# Shaping a helical minibinder against a gamma-glutamylcyclotransferase family protein

The target is a gamma-glutamylcyclotransferase family protein from Botrimarina, possibly just one domain of it. The site spans several strands and their neighbouring loops, mixing hydrophobic and charged side chains.

Target sequence: MSDACDHLFVYGTLKSGFDNAHAIALRHAATLVGPAVLCGRMYLVQGPRGSMRYPAVTEPLHDSDTVRGELYRLHDERVLSRLDLYEGCGPVSPTPHEYRRVVAEVVVNPTEAMLAYVYLYSGPTDGLRRLEKGVFPPVASSP

Starting binder, 79 residues: SEEEREELEERSDIAMAFLAMLVAAHKVLRKFGPQADPKGWKKLKEVLNEAWDEVLRELEELDREMEELEEEEEREERQ

Predicted structure:
Amino acid sequence: MSDACDHLFVYGTLKSGFDNAHAIALRHAATLVGPAVLCGRMYLVQGPRGSMRYPAVTEPLHDSDTVRGELYRLHDERVLSRLDLYEGCGPVSPTPHEYRRVVAEVVVNPTEAMLAYVYLYSGPTDGLRRLEKGVFPPVASSP
Amino acid sequence: SEEEREELEERSDIAMAFLAMLVAAHKVLRKFGPQADPKGWKKLKEVLNEAWDEVLRELEELDREMEELEEEEEREERQ
Repeated sequence: MSDACDHLFVYGTLKSGFDNAHAIALRHAATLVGPAVLCGRMYLVQGPRGSMRYPAVTEPLHDSDTVRGELYRLHDERVLSRLDLYEGCGPVSPTPHEYRRVVAEVVVNPTEAMLAYVYLYSGPTDGLRRLEKGVFPPVASSP
Repeated sequence: SEEEREELEERSDIAMAFLAMLVAAHKVLRKFGPQADPKGWKKLKEVLNEAWDEVLRELEELDREMEELEEEEEREERQ
């Protein structure tokens, strides 16, 4: 079961516009392919002990649910171990894990889709604000 | 203004609907490949890919306009 894909789809703080250490590590281990869309539903999570907010994507509830993100091609897959720890789903991360790394199909354009790793949210979504535009950081909209 | 916000939201909703339709078109294109007319199919794919690029560009612009409107409103509240 190691027919692993060599792409990673990111929709949150690992996107190219962020400068945290993990996003930088990703950029050193991968080449940005460009924007891509995942079928999924995005929520906003309030982080513990602070006001940091981060996105949570689950499987879609409707076929029209979309998440706008970025696709990377990995050339050093060892970065995945680092990212697993950052996302709280590495071997030593406390259980239950808030995120899980899966393989999912992402659409690069109407004629091109490919398999990519994605970190999907595994926690409860009750009470979370849905980001209906499927993009993070959240876009201002009517409450 | 509230009118400006409502207009941006309406445009954004329409663009999101087009994006969802273009994602769905991917599934159709995969099923009905270019067996009968490869050149015609290639032209169709080019048109759809151009629409995809335009919709994504429009969404990015709308996202920026919404953010700018929110920042302007925050400055006004502080005054």

Two binder helices lie across target V37 and the V107–P110 stretch, with salt bridges to target R68, E105 and K133. None of these binders has been made or assayed; structures and outcomes alike are computed. Every mutation is in the binder and is made on the incumbent, the best design so far.

## Trial 1

For F18->A with W52->H, the predicted verdict is neutral, and the start remains the incumbent. Histidine keeps tryptophan's hydrogen bond to the target V108 backbone but loses target V37 and V107. New contacts elsewhere, including binder V23 against target V107, may compensate. Binder position 18 makes no lasting contact either way.

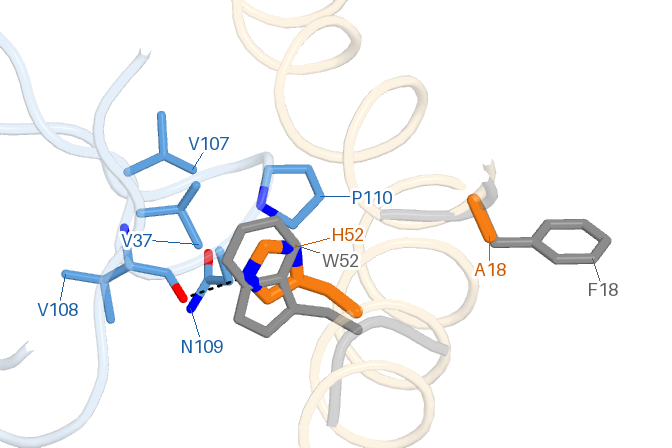
W52->H and F18->A, with old side chains gray, new ones orange, and target V37 and V107–P110 blue. Each close-up shows one of several predicted models, with close polar atoms joined by dashes; the text follows the consensus of the predictions, so the two can differ.

## Trial 2

The computed call for L19->I with K45->M is a large loss. Binder L19 normally rests against target V37 and R68, and binder K45 against target T111. The variant cannot be placed reliably, so no new contacts explain the failure. Isoleucine's branching near the backbone may fit poorly.

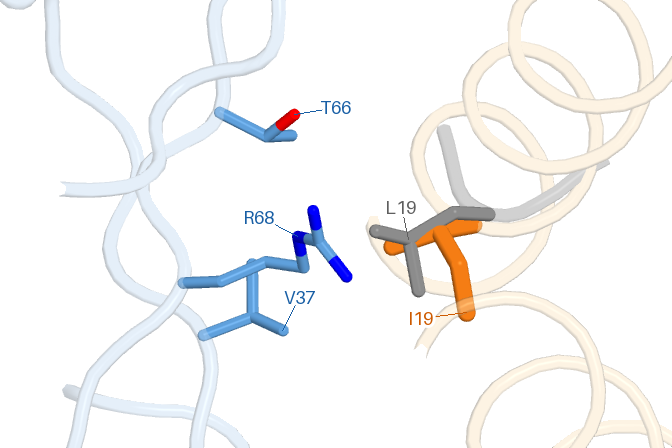
L19->I beside target V37, T66 and R68.

## Trial 3

Against the incumbent, M16->F with L48->A is predicted to bind about equally well, and is not kept. Phenylalanine adds target T66 and E132 to methionine's contact with target K133, while alanine still reaches target P110. Binder A20 loses target S64, and the extra packing brings no net benefit.

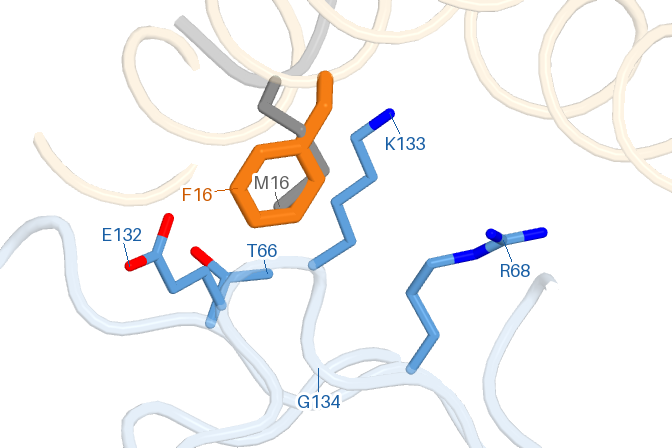
M16->F among target T66, R68, E132 and K133.

## Trial 4

Next come M16->V and A24->Q, whose modelled effect on binding is favorable; both are carried forward. The smaller valine still touches target K133. Where alanine had no steady partner, glutamine hydrogen-bonds to the target D63 backbone. That bond plausibly helps, though the two contributions cannot be separated.

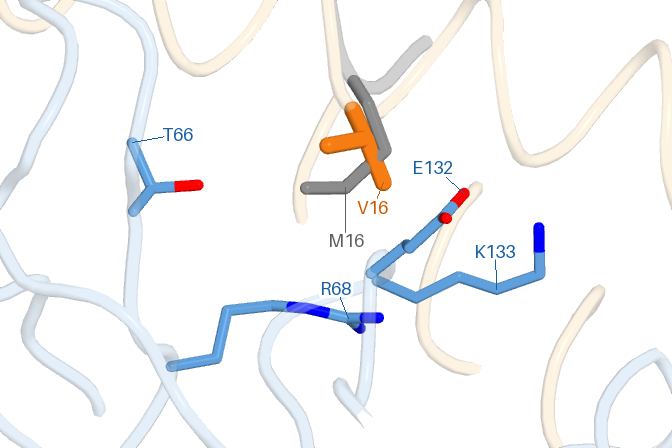
M16->V among target T66, R68, E132 and K133.

## Trial 5

Together, L19->F and L59->Q greatly weaken predicted affinity, leaving no trustworthy pose. In the incumbent both leucines lean on target R68, and binder L19 also meets target V37. A ring may crowd this junction, and an amide may be a poorer partner for arginine's aliphatic stem.

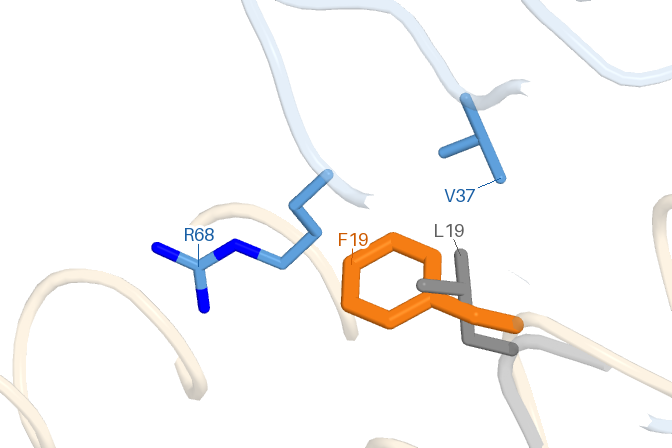
L19->F beside target V37 and R68.

## Trial 6

D13->E with L48->F seems to leave computed affinity intact, so the incumbent stands. The longer acid loses the salt bridge to target K133, phenylalanine takes over leucine's contact with target P110, and binder W41 picks up target T111. Either the bridge is dispensable or the other changes offset it.

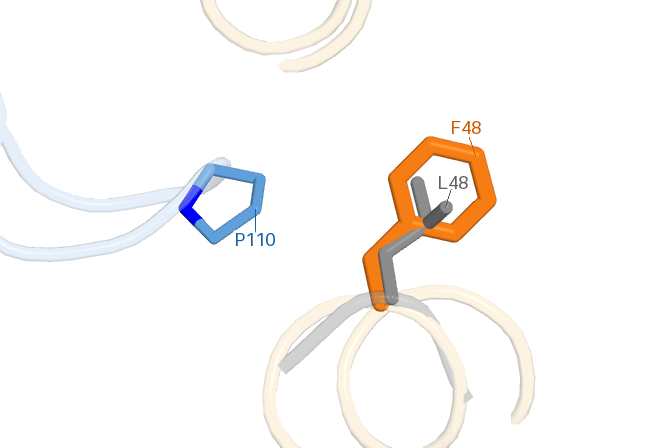
L48->F beside target P110.

## Trial 7

For E9->N with H26->Y, the predicted verdict is favorable, giving a new incumbent. Binder position 9 trades target S141 for hydrogen bonds to target K133, one involving backbone. Tyrosine gives up histidine's bond to the target P110 backbone but keeps its packing, adds target T111 and hydrogen-bonds to target E105. A longer, hydroxyl-tipped ring seems suited to this carboxylate-edged patch, although either mutation could drive the gain.

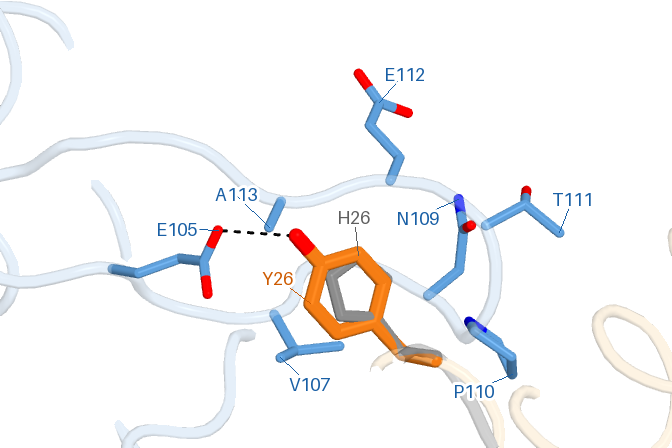
H26->Y with target E105, V107 and N109–A113.

## Trial 8

The binding call for D13->Q with L59->Q is a large predicted loss. Neutralizing binder D13 removes its salt bridge to target K133, and binder N9 loses its backbone hydrogen bond there too. Binder Q59 still lies against target R68. Since trial 6 tolerates losing the bridge, suspicion falls on the polar residue at 59 or the wider loosening around the lysine.

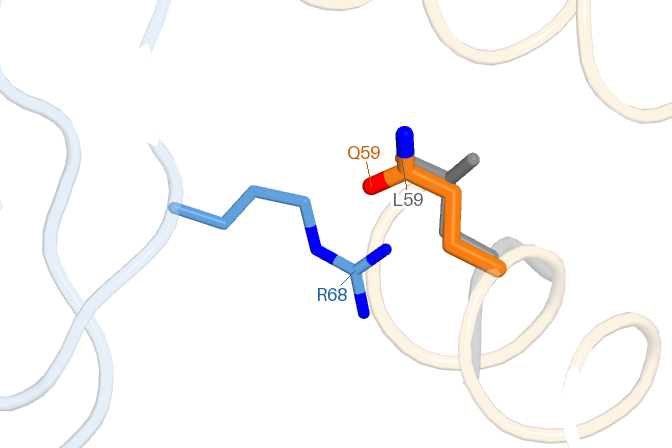
L59->Q beside target R68.

## Trial 9

Compared with the incumbent, L19->F with L22->N is expected to be a much weaker binder, and no dependable complex emerges. The original leucines cover target V37 and R68, and target P110, respectively. Phenylalanine at 19 again accompanies a collapse, but asparagine also removes a hydrophobic partner from the proline.

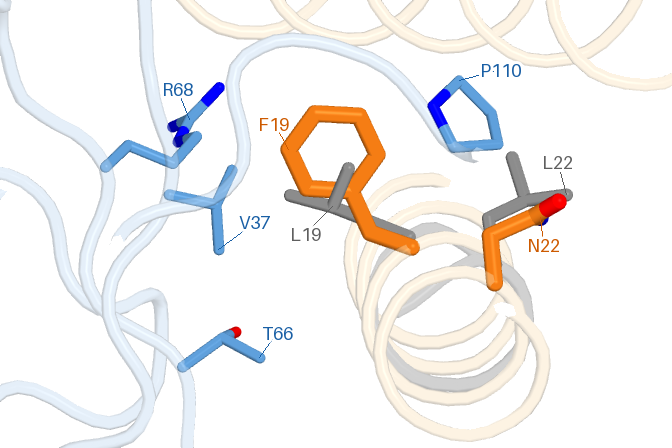
L19->F and L22->N with target V37, T66, R68 and P110.

## Trial 10

With A17->G and Q24->A, the modelled effect on binding is unfavorable. Alanine forfeits glutamine's packing and backbone hydrogen bond at target D63, which fits a useful role for that contact. Binder position 17 stays off the target, though glycine could exact its own cost by destabilizing the helix.

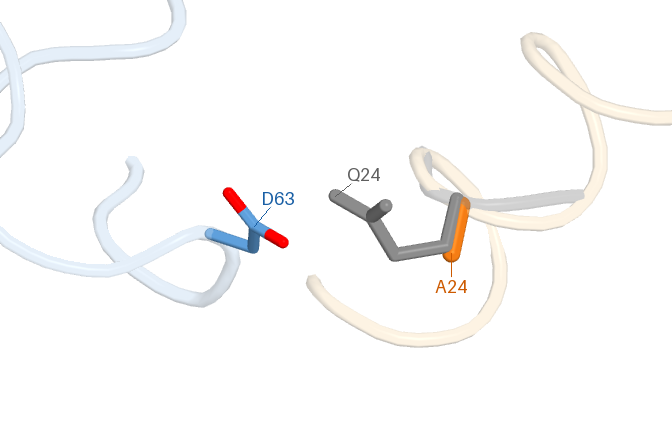
Q24->A beside target D63.

## Trial 11

Combining Y26->M and L59->E sharply lowers predicted affinity, and the binding mode becomes uncertain. Methionine cannot reproduce tyrosine's hydrogen bond to target E105. Glutamate might look a natural partner for target R68, yet this is another poor result with binder L59 made polar.

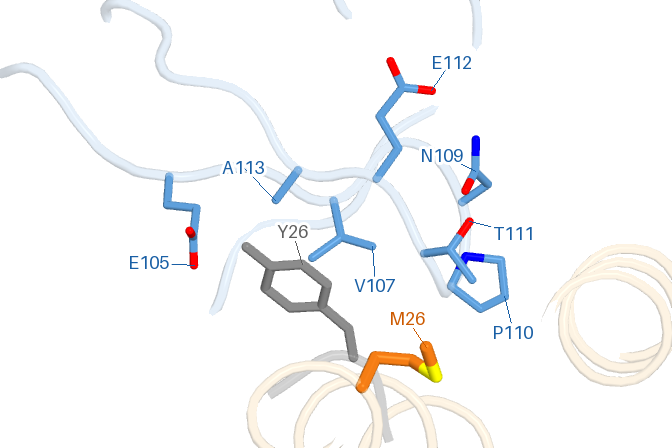
Y26->M with target E105, V107 and N109–A113.

## Trial 12

Y26->N with W52->F appears to diminish computed affinity. Asparagine bonds to the backbone of target N109, P110 and E112, but lets go of target E105, T111 and A113. Phenylalanine retains tryptophan's packing partners while lacking the NH that bonds to target V108. The new hydrogen bonds apparently do not repay these losses.

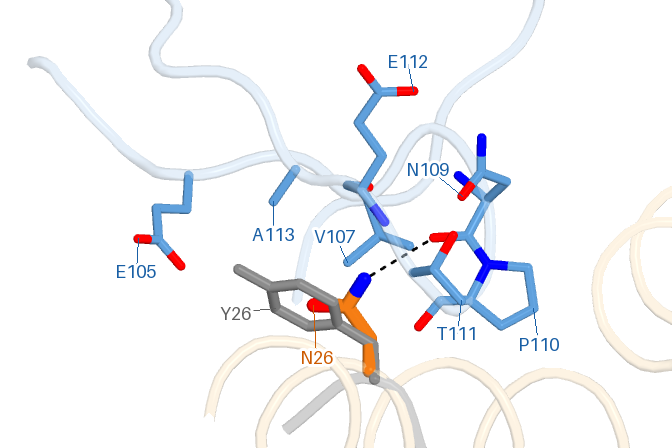
Y26->N with target E105, V107 and N109–A113.

## Trial 13

For L22->K with V23->M, the predicted verdict is unfavorable. Lysine abandons leucine's contact with target P110. Methionine reaches beyond target V37 to L38, C39 and V107, while binder Y26 loses target E105 and V107. The larger side chain may be gaining ground at the tyrosine's expense.

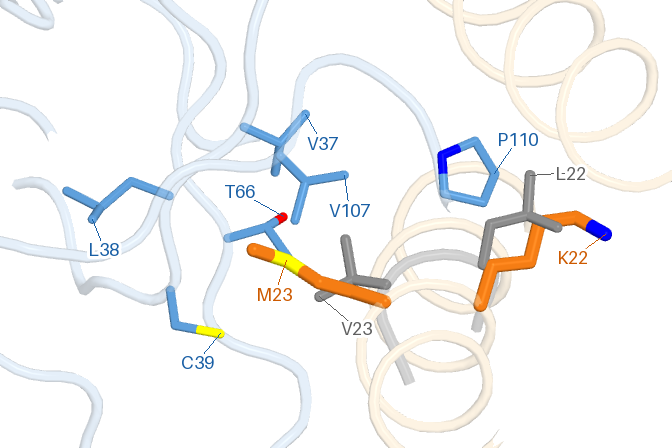
V23->M and L22->K with target V37, L38, C39, V107 and P110.

## Trial 14

The computed call for K27->F with E73->V is a gain, and both join the incumbent. Lysine only grazes target C39, whereas phenylalanine settles against it, a reasonable pairing of ring and sulfur. Binder position 73 has no steady contact before or after, making the ring the likelier, though unproven, cause.

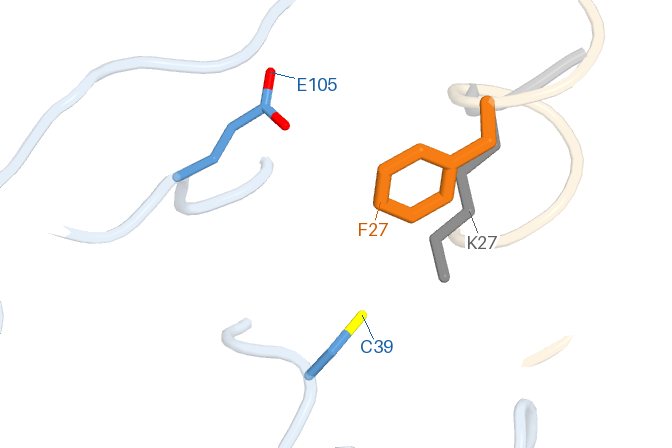
K27->F beside target C39 and E105.

## Trial 15

Versus the incumbent, L29->F with K45->Q is predicted to be about as good a binder, and is not adopted. Phenylalanine firms up leucine's glancing contact with target T111, and glutamine adds a hydrogen bond to that threonine where lysine only packed. Extra contact here seems to offer little.

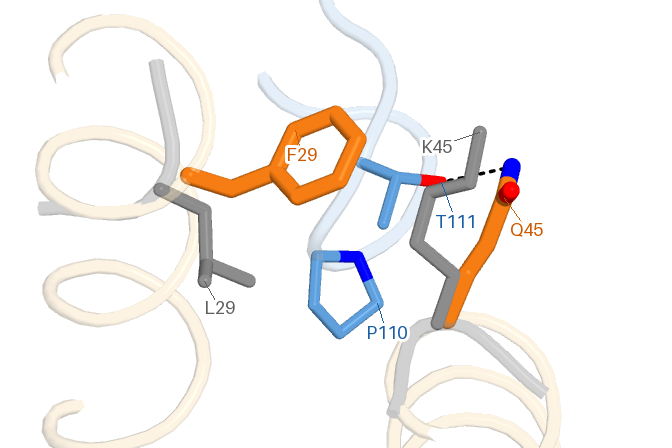
K45->Q and L29->F beside target P110 and T111.

## Trial 16

With N9->E and Q24->E, the modelled effect on binding is unfavorable. Binder E9 exchanges asparagine's hydrogen bonds for a salt bridge to target K133 and contact with target S141. Binder E24 cannot donate glutamine's hydrogen bond and puts negative charge near target D63, so repulsion probably contributes.

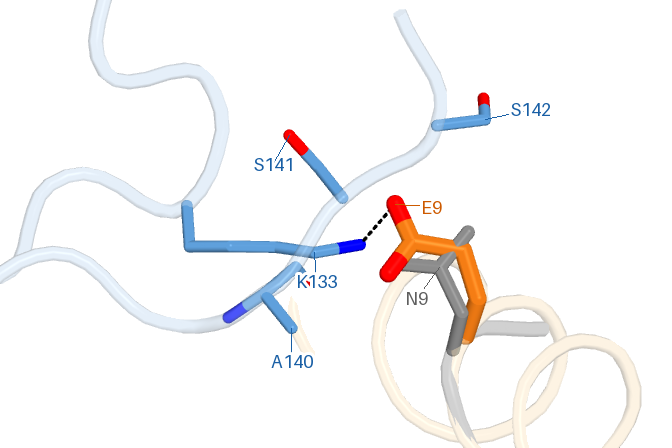
N9->E with target K133 and A140–S142.

## The resulting design

The best design is that of trial 14, carrying E9->N, M16->V, A24->Q, H26->Y, K27->F and E73->V. It is predicted to bind far better than the start, with a confidently modelled interface.

Final sequence: SEEEREELNERSDIAVAFLAMLVQAYFVLRKFGPQADPKGWKKLKEVLNEAWDEVLRELEELDREMEELEEEVEREERQ

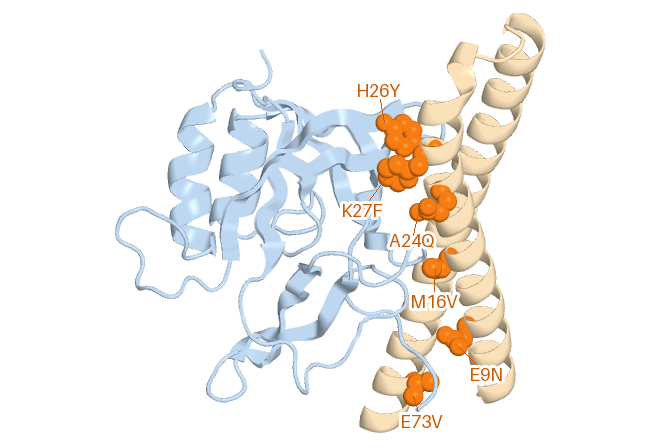
The whole final complex, with the target pale blue, the binder pale orange and side chains changed from the start as orange spheres.

## What this target wants

The predictions favor a hydrophobic centre: binder L19 and L59 against target R68, binder V23 on target V37, binder L22 on target P110, and binder W52 along target V107–P110. Histidine is tolerated at 52, suggesting a preference for a ring that can donate a hydrogen bond.

Around that centre they favor tyrosine at 26 reaching target E105, phenylalanine at 27 over target C39, and neutral amides at 9 and 24 for target K133 and the target D63 backbone. Binder positions 16 and 48 accept hydrophobic side chains of varied size.

They disfavor reshaping binder L19, polar replacements for binder L22 or L59, bulk at 23 that may dislodge the tyrosine, and an acid facing target D63. Because the mutations come in pairs, each single-position preference remains an inference.